The target was a subunit of the archaeal KEOPS complex, or possibly one domain of that subunit. The site combined a strand, an adjoining loop and a helical surface of hydrophobic and acidic side chains. The binder was a 124-residue nanobody, numbered sequentially along its chain, without an antibody numbering scheme.

Target sequence: MPEASTTIDIHYEDSKTARSIMEAISPDNLDAPEGIDVAAKVEGNTLKISISCSRDIGSLLSTVDDLLSCIQAAESAIDKIEK

Starting nanobody: QVQLQESGGGLVQAGGSLRLSCTVSGRLPRYSFMGWFRQAAGKGREFVAAMGWYVVFTYHTDSVKGRFTISKDSAKNTMYLQMNSLKPEDTAVYYCAHFHNFSSILNPDDVDNWGQGTQVTVSS

Modelled complex:
């Protein structure tokens, strides 16, 4: 059975921002298909994301792309509020 | 304009090591990926390894896991591929690449920018 996993760490200037992004990418806000596990936590100013996929490699790639797209949208929203 | 320049290729005996470099000219978007592809004679370009340029993320194809390591030096704006335990099957032209979707590793036509390539030859 093919397995694929990866981790993504994103550094922010403060932990409040990191936690806000973590909440935006929670499972309730992601449309992750069955067989893909996404876990996120904040350590200091760093958002740490683990993605594991028991499906094919294509599913992992799509999940990473969707996740980073979601993160970019959340970051843009935070920038607009702090204006 | 993003420009990519590879170096470090050469001839090495099987079991040996090489480190490839790719110097980036220009500014990459925050969520850019950088990676290495290779092309053996008579074959298409195949994915080797990728990393996020600003986010901490790496991914290696199964055939090089444990032997090759992708990394960067942010101060030098340079990406590396450390290749250990080289096999004759690793002989290819190695290209550095810039892309904005991770899914590009399955579709080289979606890569945004390519370097010129550097030849790696592993003799038995």
């Amino acid at each position: 059975m093919p397995e694929a996993s990866t981790t993504i760490d994103i550094h922010y200037e403060d932990s409040k921002t990191a936690r806000s992004i973590m909440e935006a990418i929670s499972p309730d806000n992601l449309d992750a298909p069955e067989g893909i596990d996404v876990a996120a936590k904040v350590e200091g100013n760093t958002l740490k994301i683990s993605i594991s996929c028991s499906r094919d490699i294509g599913s992992l790639l799509s999940t990473v792309d969707d996740l980073l797209s979601c993160i970019q949208a959340a970051e843009s929203a935070i920038d607009k509020i702090e204006k | 304009q993003v420009q990519l320049q590879e170096s470090g290729g050469g001839l090495v005996q099987a079991g040996g090591s090489l480190r490839l470099s790719c110097t980036v000219s220009g500014r990459l978007p925050r969520y850019s990926f950088m990676g290495w592809f290779r092309q053996a004679a008579g074959k298409g370009r195949e994915f080797v390894a990728a990393m996020g340029w600003y986010v901490v993320f790496t991914y290696h194809t199964d055939s090089v896991k444990g032997r090759f390591t992708i990394s960067k030096d942010s101060a030098k704006n340079t990406m590396y591929l450390q290749m250990n335990s080289l096999k004759p099957e690793d002989t290819a032209v190695y290209y550095c690449a810039h892309f904005h979707n991770f899914s590009s590793i399955l579709n080289p036509d979606d890569v945004d920018n390519w370097g010129q390539g550097t030849q790696v030859t592993v003799s038995s």

All structures and changes in binding described here were computed, and none was measured.

At the outset, the nanobody's CDR1 reached the target's L68, Q72 and E75, CDR2 ran along the strand from T6 to I10, and CDR3 lay over helical L61, V64 and D65. Each step made two swaps in the nanobody and was compared with the parent, the best design up to that point.

The first step made F102->L and V111->I, both in CDR3, and predicted affinity rose. Like the phenylalanine, L102 rested against target L61 and V64 and hydrogen-bonded through its backbone to D65. Position 111 had no lasting contact with either side chain, and binder F57 lost its contact with target I8. Leucine may have fitted the hydrophobic patch more comfortably, but the contacts did not show which swap helped. This variant became the parent.

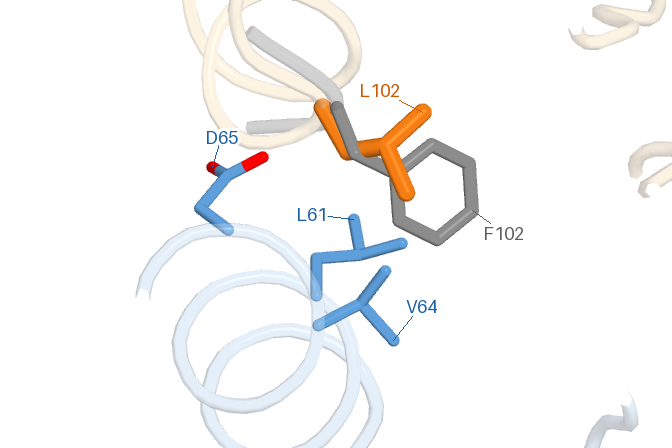
F102->L beside target L61, V64 and D65, with the old side chain gray, the new one orange and target residues blue. Dashes in these pictures mark polar contacts in a single prediction; the discussion ignores those that don't recur across predictions.

With L102->Y and S103->N, predicted affinity fell sharply. Both CDR3 positions kept their backbone bonds to target D65, and Y102 still met L61 and V64, so no lost contact explained the fall. A bulky, hydroxyl-bearing ring may have been awkward on that nonpolar patch, although the asparagine could also have contributed.

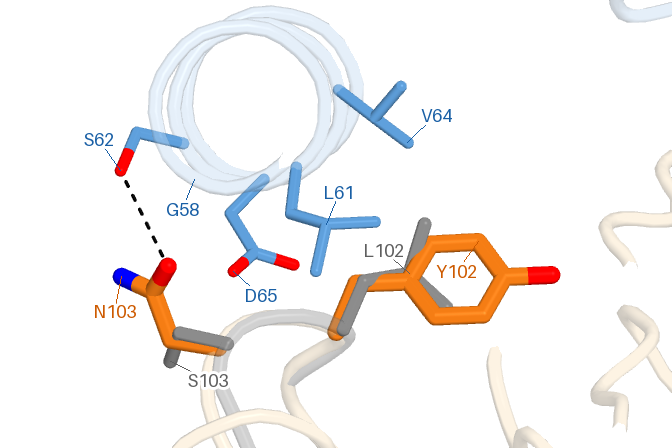
L102->Y and S103->N near target L61, S62, V64 and D65.

Next came R30->Y in CDR1 and F57->H in CDR2, which lowered predicted affinity. R30 had formed a salt bridge with target E75, whereas the uncharged tyrosine only grazed I10 and H11. At position 57, histidine lay against target I8 where phenylalanine had met T6. The missing charge pair was a plausible cause, though the more polar ring at 57 may have shared the blame.

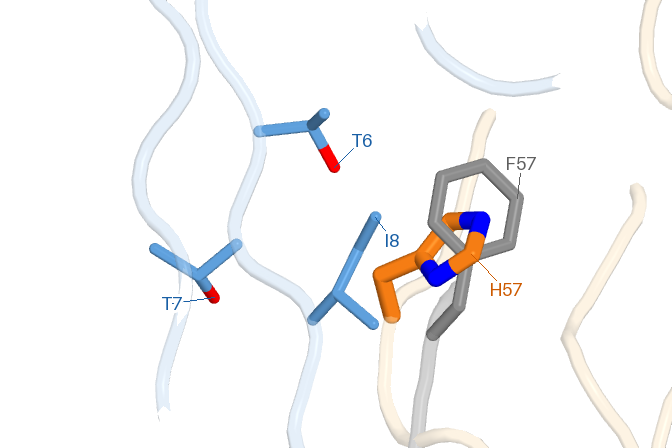
F57->H beside target T6, T7 and I8.

R30->K with N101->R left predicted affinity about level, and the parent stayed. Lysine preserved the salt bridge to target E75, suggesting that either positive side chain could serve. In CDR3, R101 lay against target D65, which asparagine had only brushed, but formed no salt bridge.

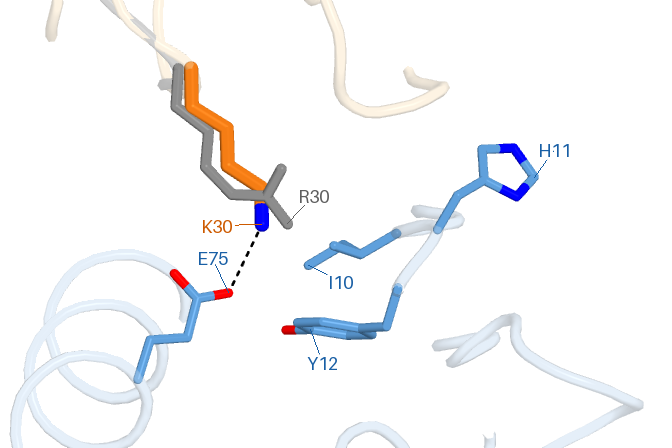
R30->K near target I10, H11, Y12 and E75.

Predicted affinity fell after I105->S and L106->V. Both original CDR3 side chains had leaned on target L61, and their shorter replacements scarcely reached it. Binder F57 and Y59 gained contacts with target I8 and L61, respectively, but these apparently did not compensate for withdrawing two side chains from the leucine at once.

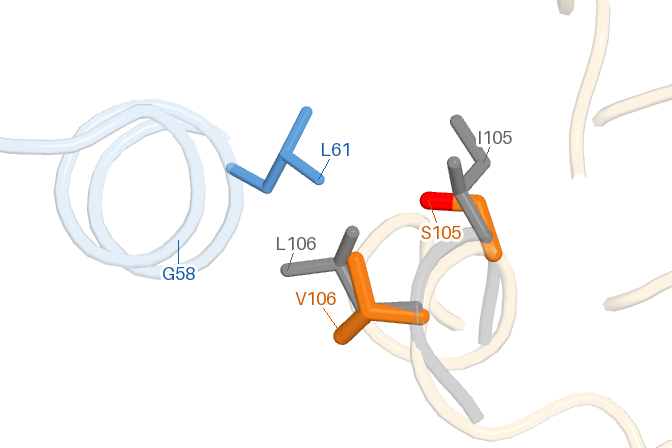
I105->S and L106->V beside target G58 and L61.

The pairing of V56->A with L102->D brought a steep fall in predicted affinity. The complex could not be modelled reliably, so the new contacts were unknown. In the parent, V56 had lain against target D9 and shared a backbone hydrogen bond with it, which alanine could in principle retain. Aspartate at 102 was the likelier culprit, putting a negative charge beside hydrophobic L61 and V64 and acidic D65 on the target.

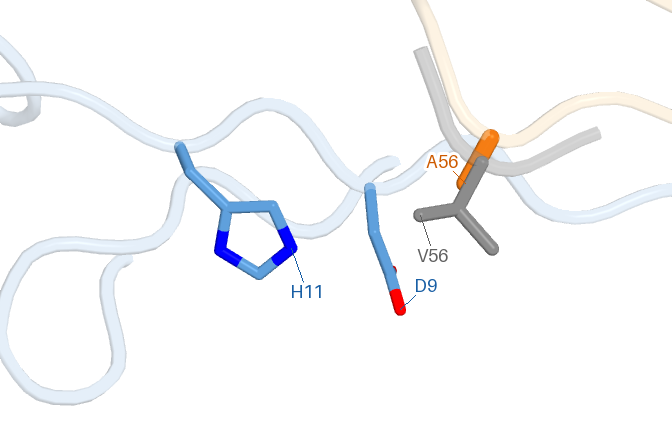
V56->A beside target D9 and H11.

When V55->H was combined with L102->Y, predicted affinity dropped heavily. In CDR2, valine's snug contact with target I10 gave way to glancing contacts with I8, D9, I10 and L68. Y102 again kept the leucine's partners. Its presence in two large falls cast suspicion on tyrosine, but the loosened contact at 55 offered another explanation.

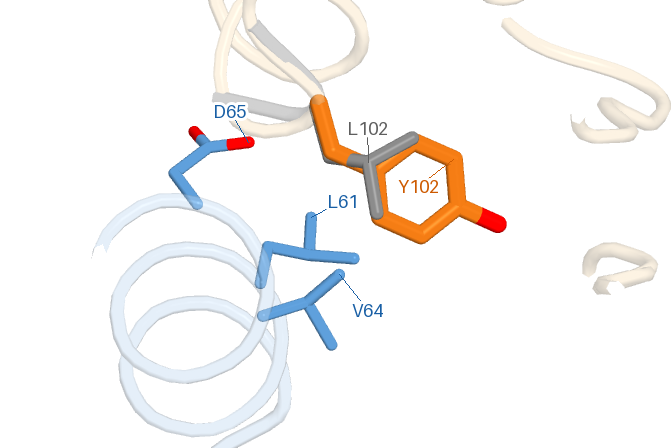
L102->Y against target L61, V64 and D65.

L102->K and I105->R sent predicted affinity far below the parent's, and no dependable binding arrangement emerged. Both positions had covered target L61 with hydrocarbon side chains. Charged groups are costly to withdraw from water, and the nearby target D65 apparently did not make these two acceptable together.

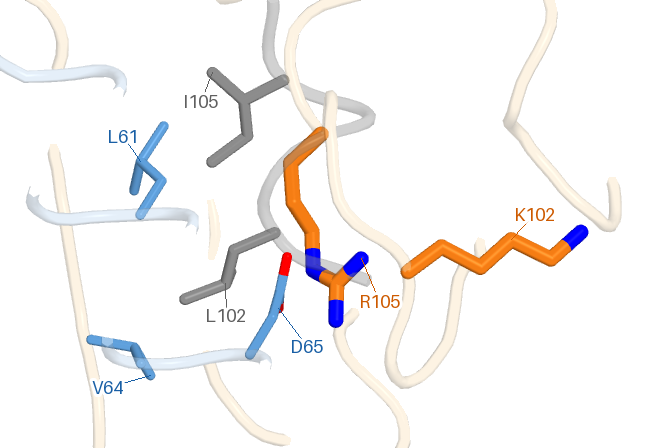
L102->K and I105->R, laid onto the parent's pose, near target L61, V64 and D65.

V56->G and L106->E raised predicted affinity and were both carried forward. G56 gave up valine's side-chain contact with target D9 but kept the backbone hydrogen bond. E106 left target L61 and only skimmed G58. These reduced contacts did not explain the gain. Glycine may have eased the backbone pairing, or glutamate may have suited a partly exposed position, but neither was tested alone.

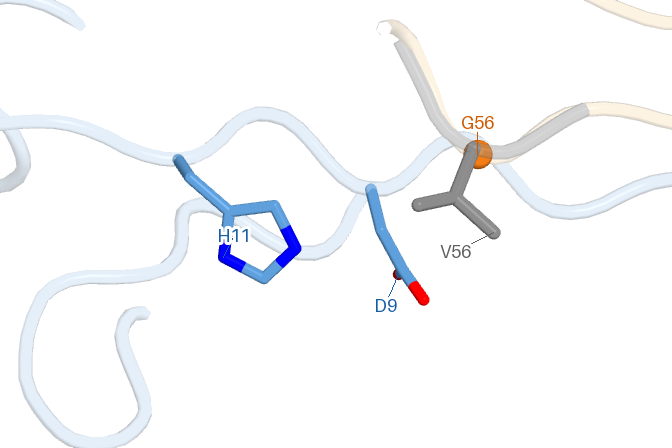
V56->G beside target D9 and H11.

Against this new parent, N101->R and S103->T made no appreciable difference to predicted affinity and were set aside. R101 again lay against target D65 without a salt bridge. T103 kept the backbone bond to D65, added a side-chain bond to it and touched S62, while binder E106 settled against target L61. More contacts did not amount to stronger predicted binding.

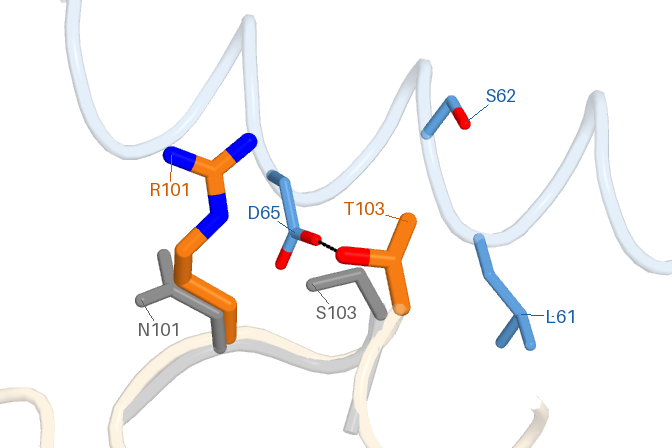
N101->R and S103->T near target L61, S62 and D65.

A large fall in predicted affinity followed R30->Y and L102->R, leaving the nanobody's placement uncertain. In the parent, R30 had paired with target E75 and hydrogen-bonded to the backbone of H11, while L102 had contacted L61, V64 and D65. The swaps removed a charge facing an acid and put one on a hydrophobic patch, and either could have been damaging.

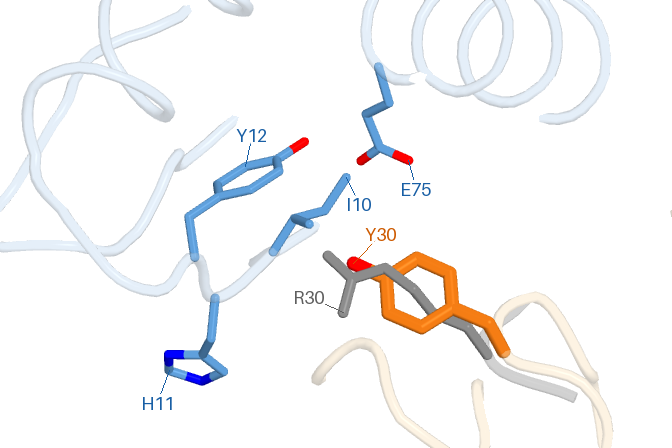
R30->Y, laid onto the parent's pose, near target I10, H11, Y12 and E75.

Predicted affinity held steady with R30->K and H100->L, which were not retained. K30 kept the salt bridge to target E75 but lost the bond to H11, suggesting that the charge pair mattered more. Position 100 in CDR3 had no persistent target contact before or after.

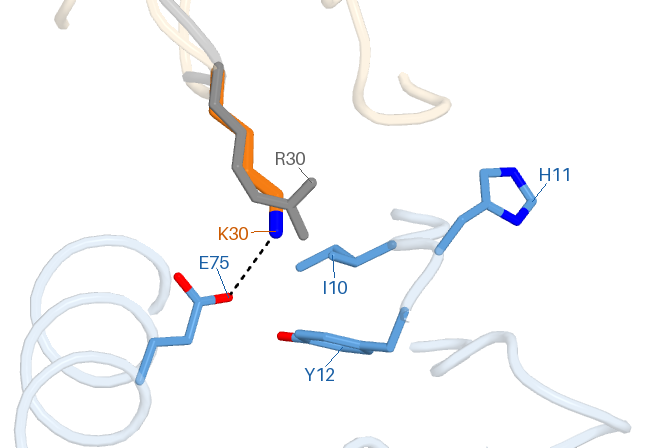
R30->K beside target H11, Y12 and E75.

R30->H together with V55->T cut predicted affinity severely. Histidine, shorter than arginine and mostly neutral, lost the links to target E75 and H11 and only brushed I10. T55 contacted target I8 where valine had met I10, and it took over the backbone bond to D9 from binder G56. The lost salt bridge and the shifted strand pairing were both plausible causes.

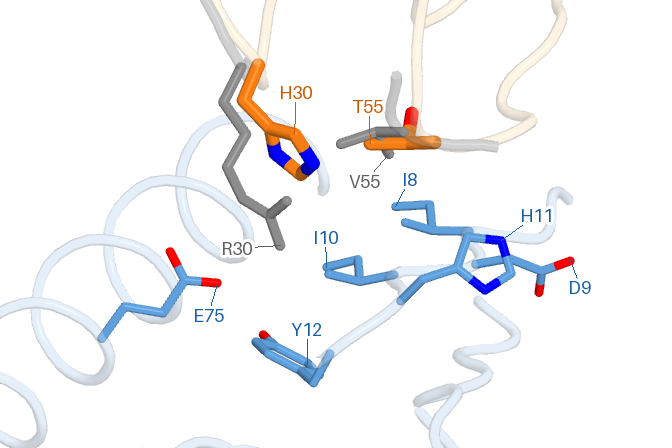
R30->H and V55->T near target I8, D9, I10, H11 and E75.

With G52->L in CDR2 and N101->R, predicted affinity rose, giving a new parent. Glycine had made no stable contact, whereas L52 reached the hydrophobic target L68. R101 now formed a salt bridge with target D65, to which binder S103 added a hydrogen bond. Binder F57 and Y59 gained contacts with target V64 and L61, respectively, although R30 lost its bond to target H11. Since N101->R had appeared in two neutral steps, the leucine probably mattered, perhaps partly by settling the loops so that the arginine could pair.

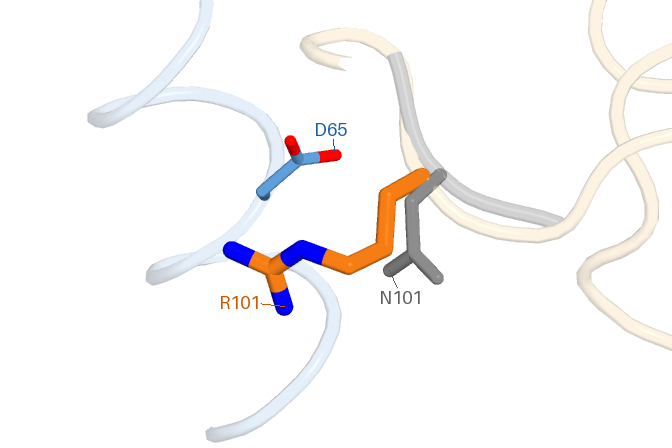
N101->R beside target D65.

Y31->W and L102->Y produced a deep fall in predicted affinity, with no trustworthy model of the complex. In CDR1, Y31 had lain across target L68, Q72 and E75 and hydrogen-bonded to E75. Tryptophan was larger and lacked the hydroxyl, but its effect could not be separated from that of Y102, which had already accompanied two large falls.

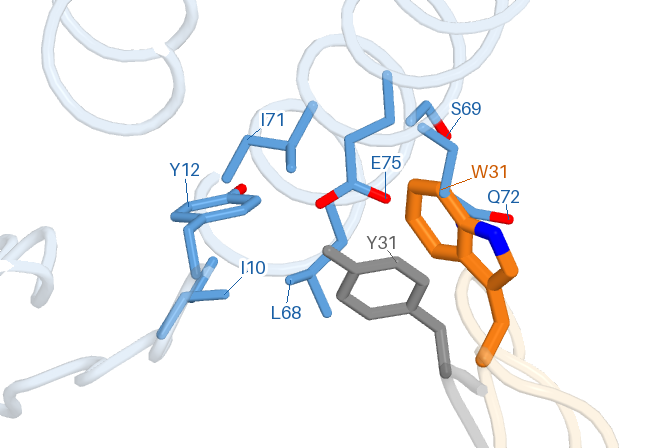
Y31->W, laid onto the parent's pose, near target L68, I71, Q72 and E75.

The swaps R30->K and S103->T left predicted affinity essentially unchanged, and the parent was kept. K30 maintained the salt bridge to target E75. T103 preserved both of serine's hydrogen bonds to target D65 and added contacts with L61 and S62. These conservative replacements appeared to retain the chemistry that counted.

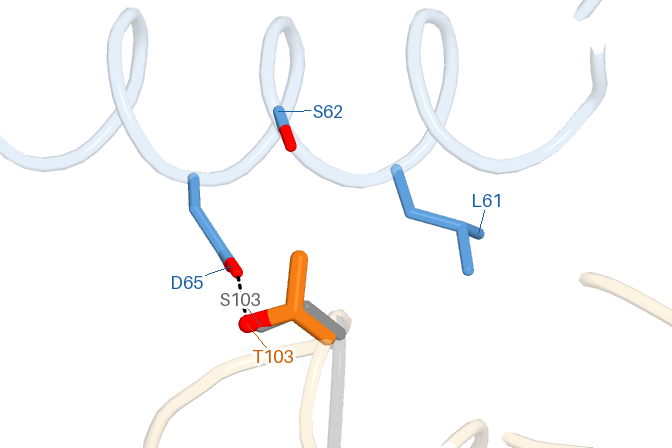
S103->T beside target L61, S62 and D65.

Predicted affinity declined with V55->S and L102->M. Serine exchanged the hydrophobic contact with target I10 for a hydrogen bond to the backbone of D9, and binder G56 lost its own bond there. M102 kept target L61 and the backbone bond to D65 but no longer reached V64, while binder R101 lost its salt bridge. R30 regained its bond to target H11, apparently too little to offset disruption in two loops.

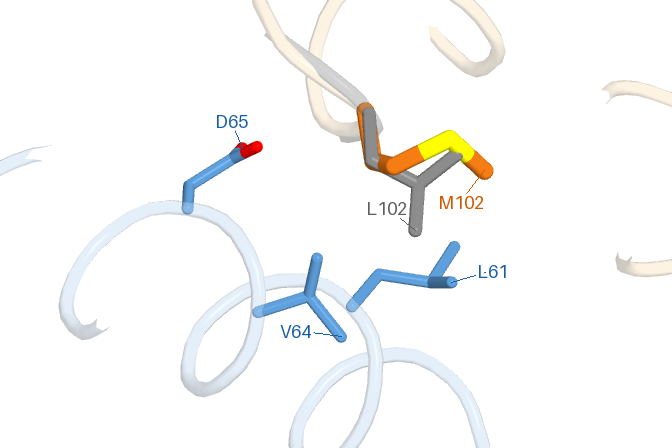
L102->M beside target L61, V64 and D65.

V55->N and G56->D gave roughly the parent's predicted affinity and were not adopted. Unlike the other replacements at 55, asparagine stayed against target I10, and it also bonded to the backbone of H11. D56 kept the backbone pairing with target D9 and gained a hydrogen bond to H11, but brought its negative charge close to that of D9. Binder F57 traded target V64 for I8. The new bonds and the repulsion may have cancelled out.

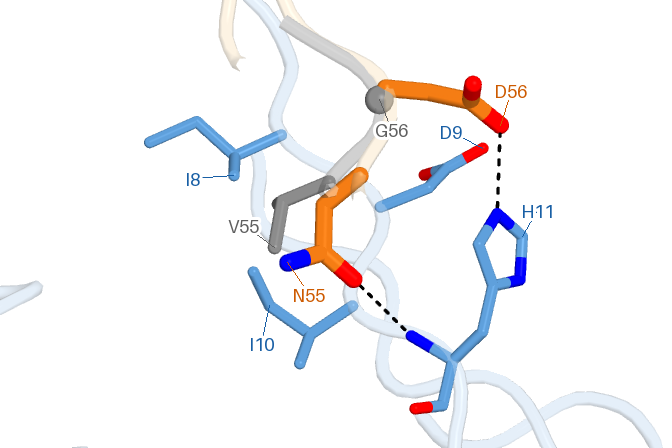
V55->N and G56->D along target I8, D9, I10 and H11.

The best design overall carried G52->L, V56->G, N101->R, F102->L, L106->E and V111->I. Its predicted affinity was far above that of the starting nanobody, and its interface was modelled with confidence.

Final nanobody: QVQLQESGGGLVQAGGSLRLSCTVSGRLPRYSFMGWFRQAAGKGREFVAAMLWYVGFTYHTDSVKGRFTISKDSAKNTMYLQMNSLKPEDTAVYYCAHFHRLSSIENPDDIDNWGQGTQVTVSS

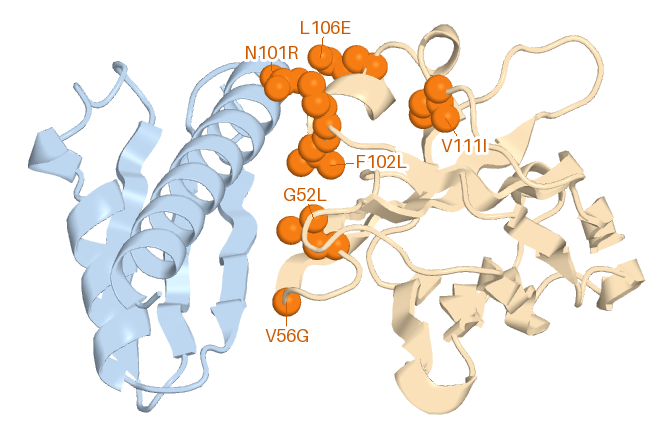
The final complex, with the target pale blue, the nanobody pale orange and side chains that differ from the start as orange spheres.

Although the swaps always came in pairs, the predictions favored a consistent pattern. On the target's helical surface, they favored nonpolar cover: leucine at binder position 102 over L61 and V64, isoleucine at 105 beside L61, and leucine at 52 joining Y31 and F33 over L68. Binder F57 and Y59 extended that cover, while 106 accepted glutamate. The target's acids were best met by arginine or lysine at 30 for E75, and by serine or threonine at 103 for D65, with arginine at 101 forming a salt bridge in the company of L52. Along the strand, the favored designs kept position 55 against target I10 and the backbone of 56 bonded to D9, for which glycine sufficed. The predictions argued against charged residues or tyrosine at 102, losing the positive charge at 30, shortening 105 and 106 together, and swaps that pulled 55 away from I10.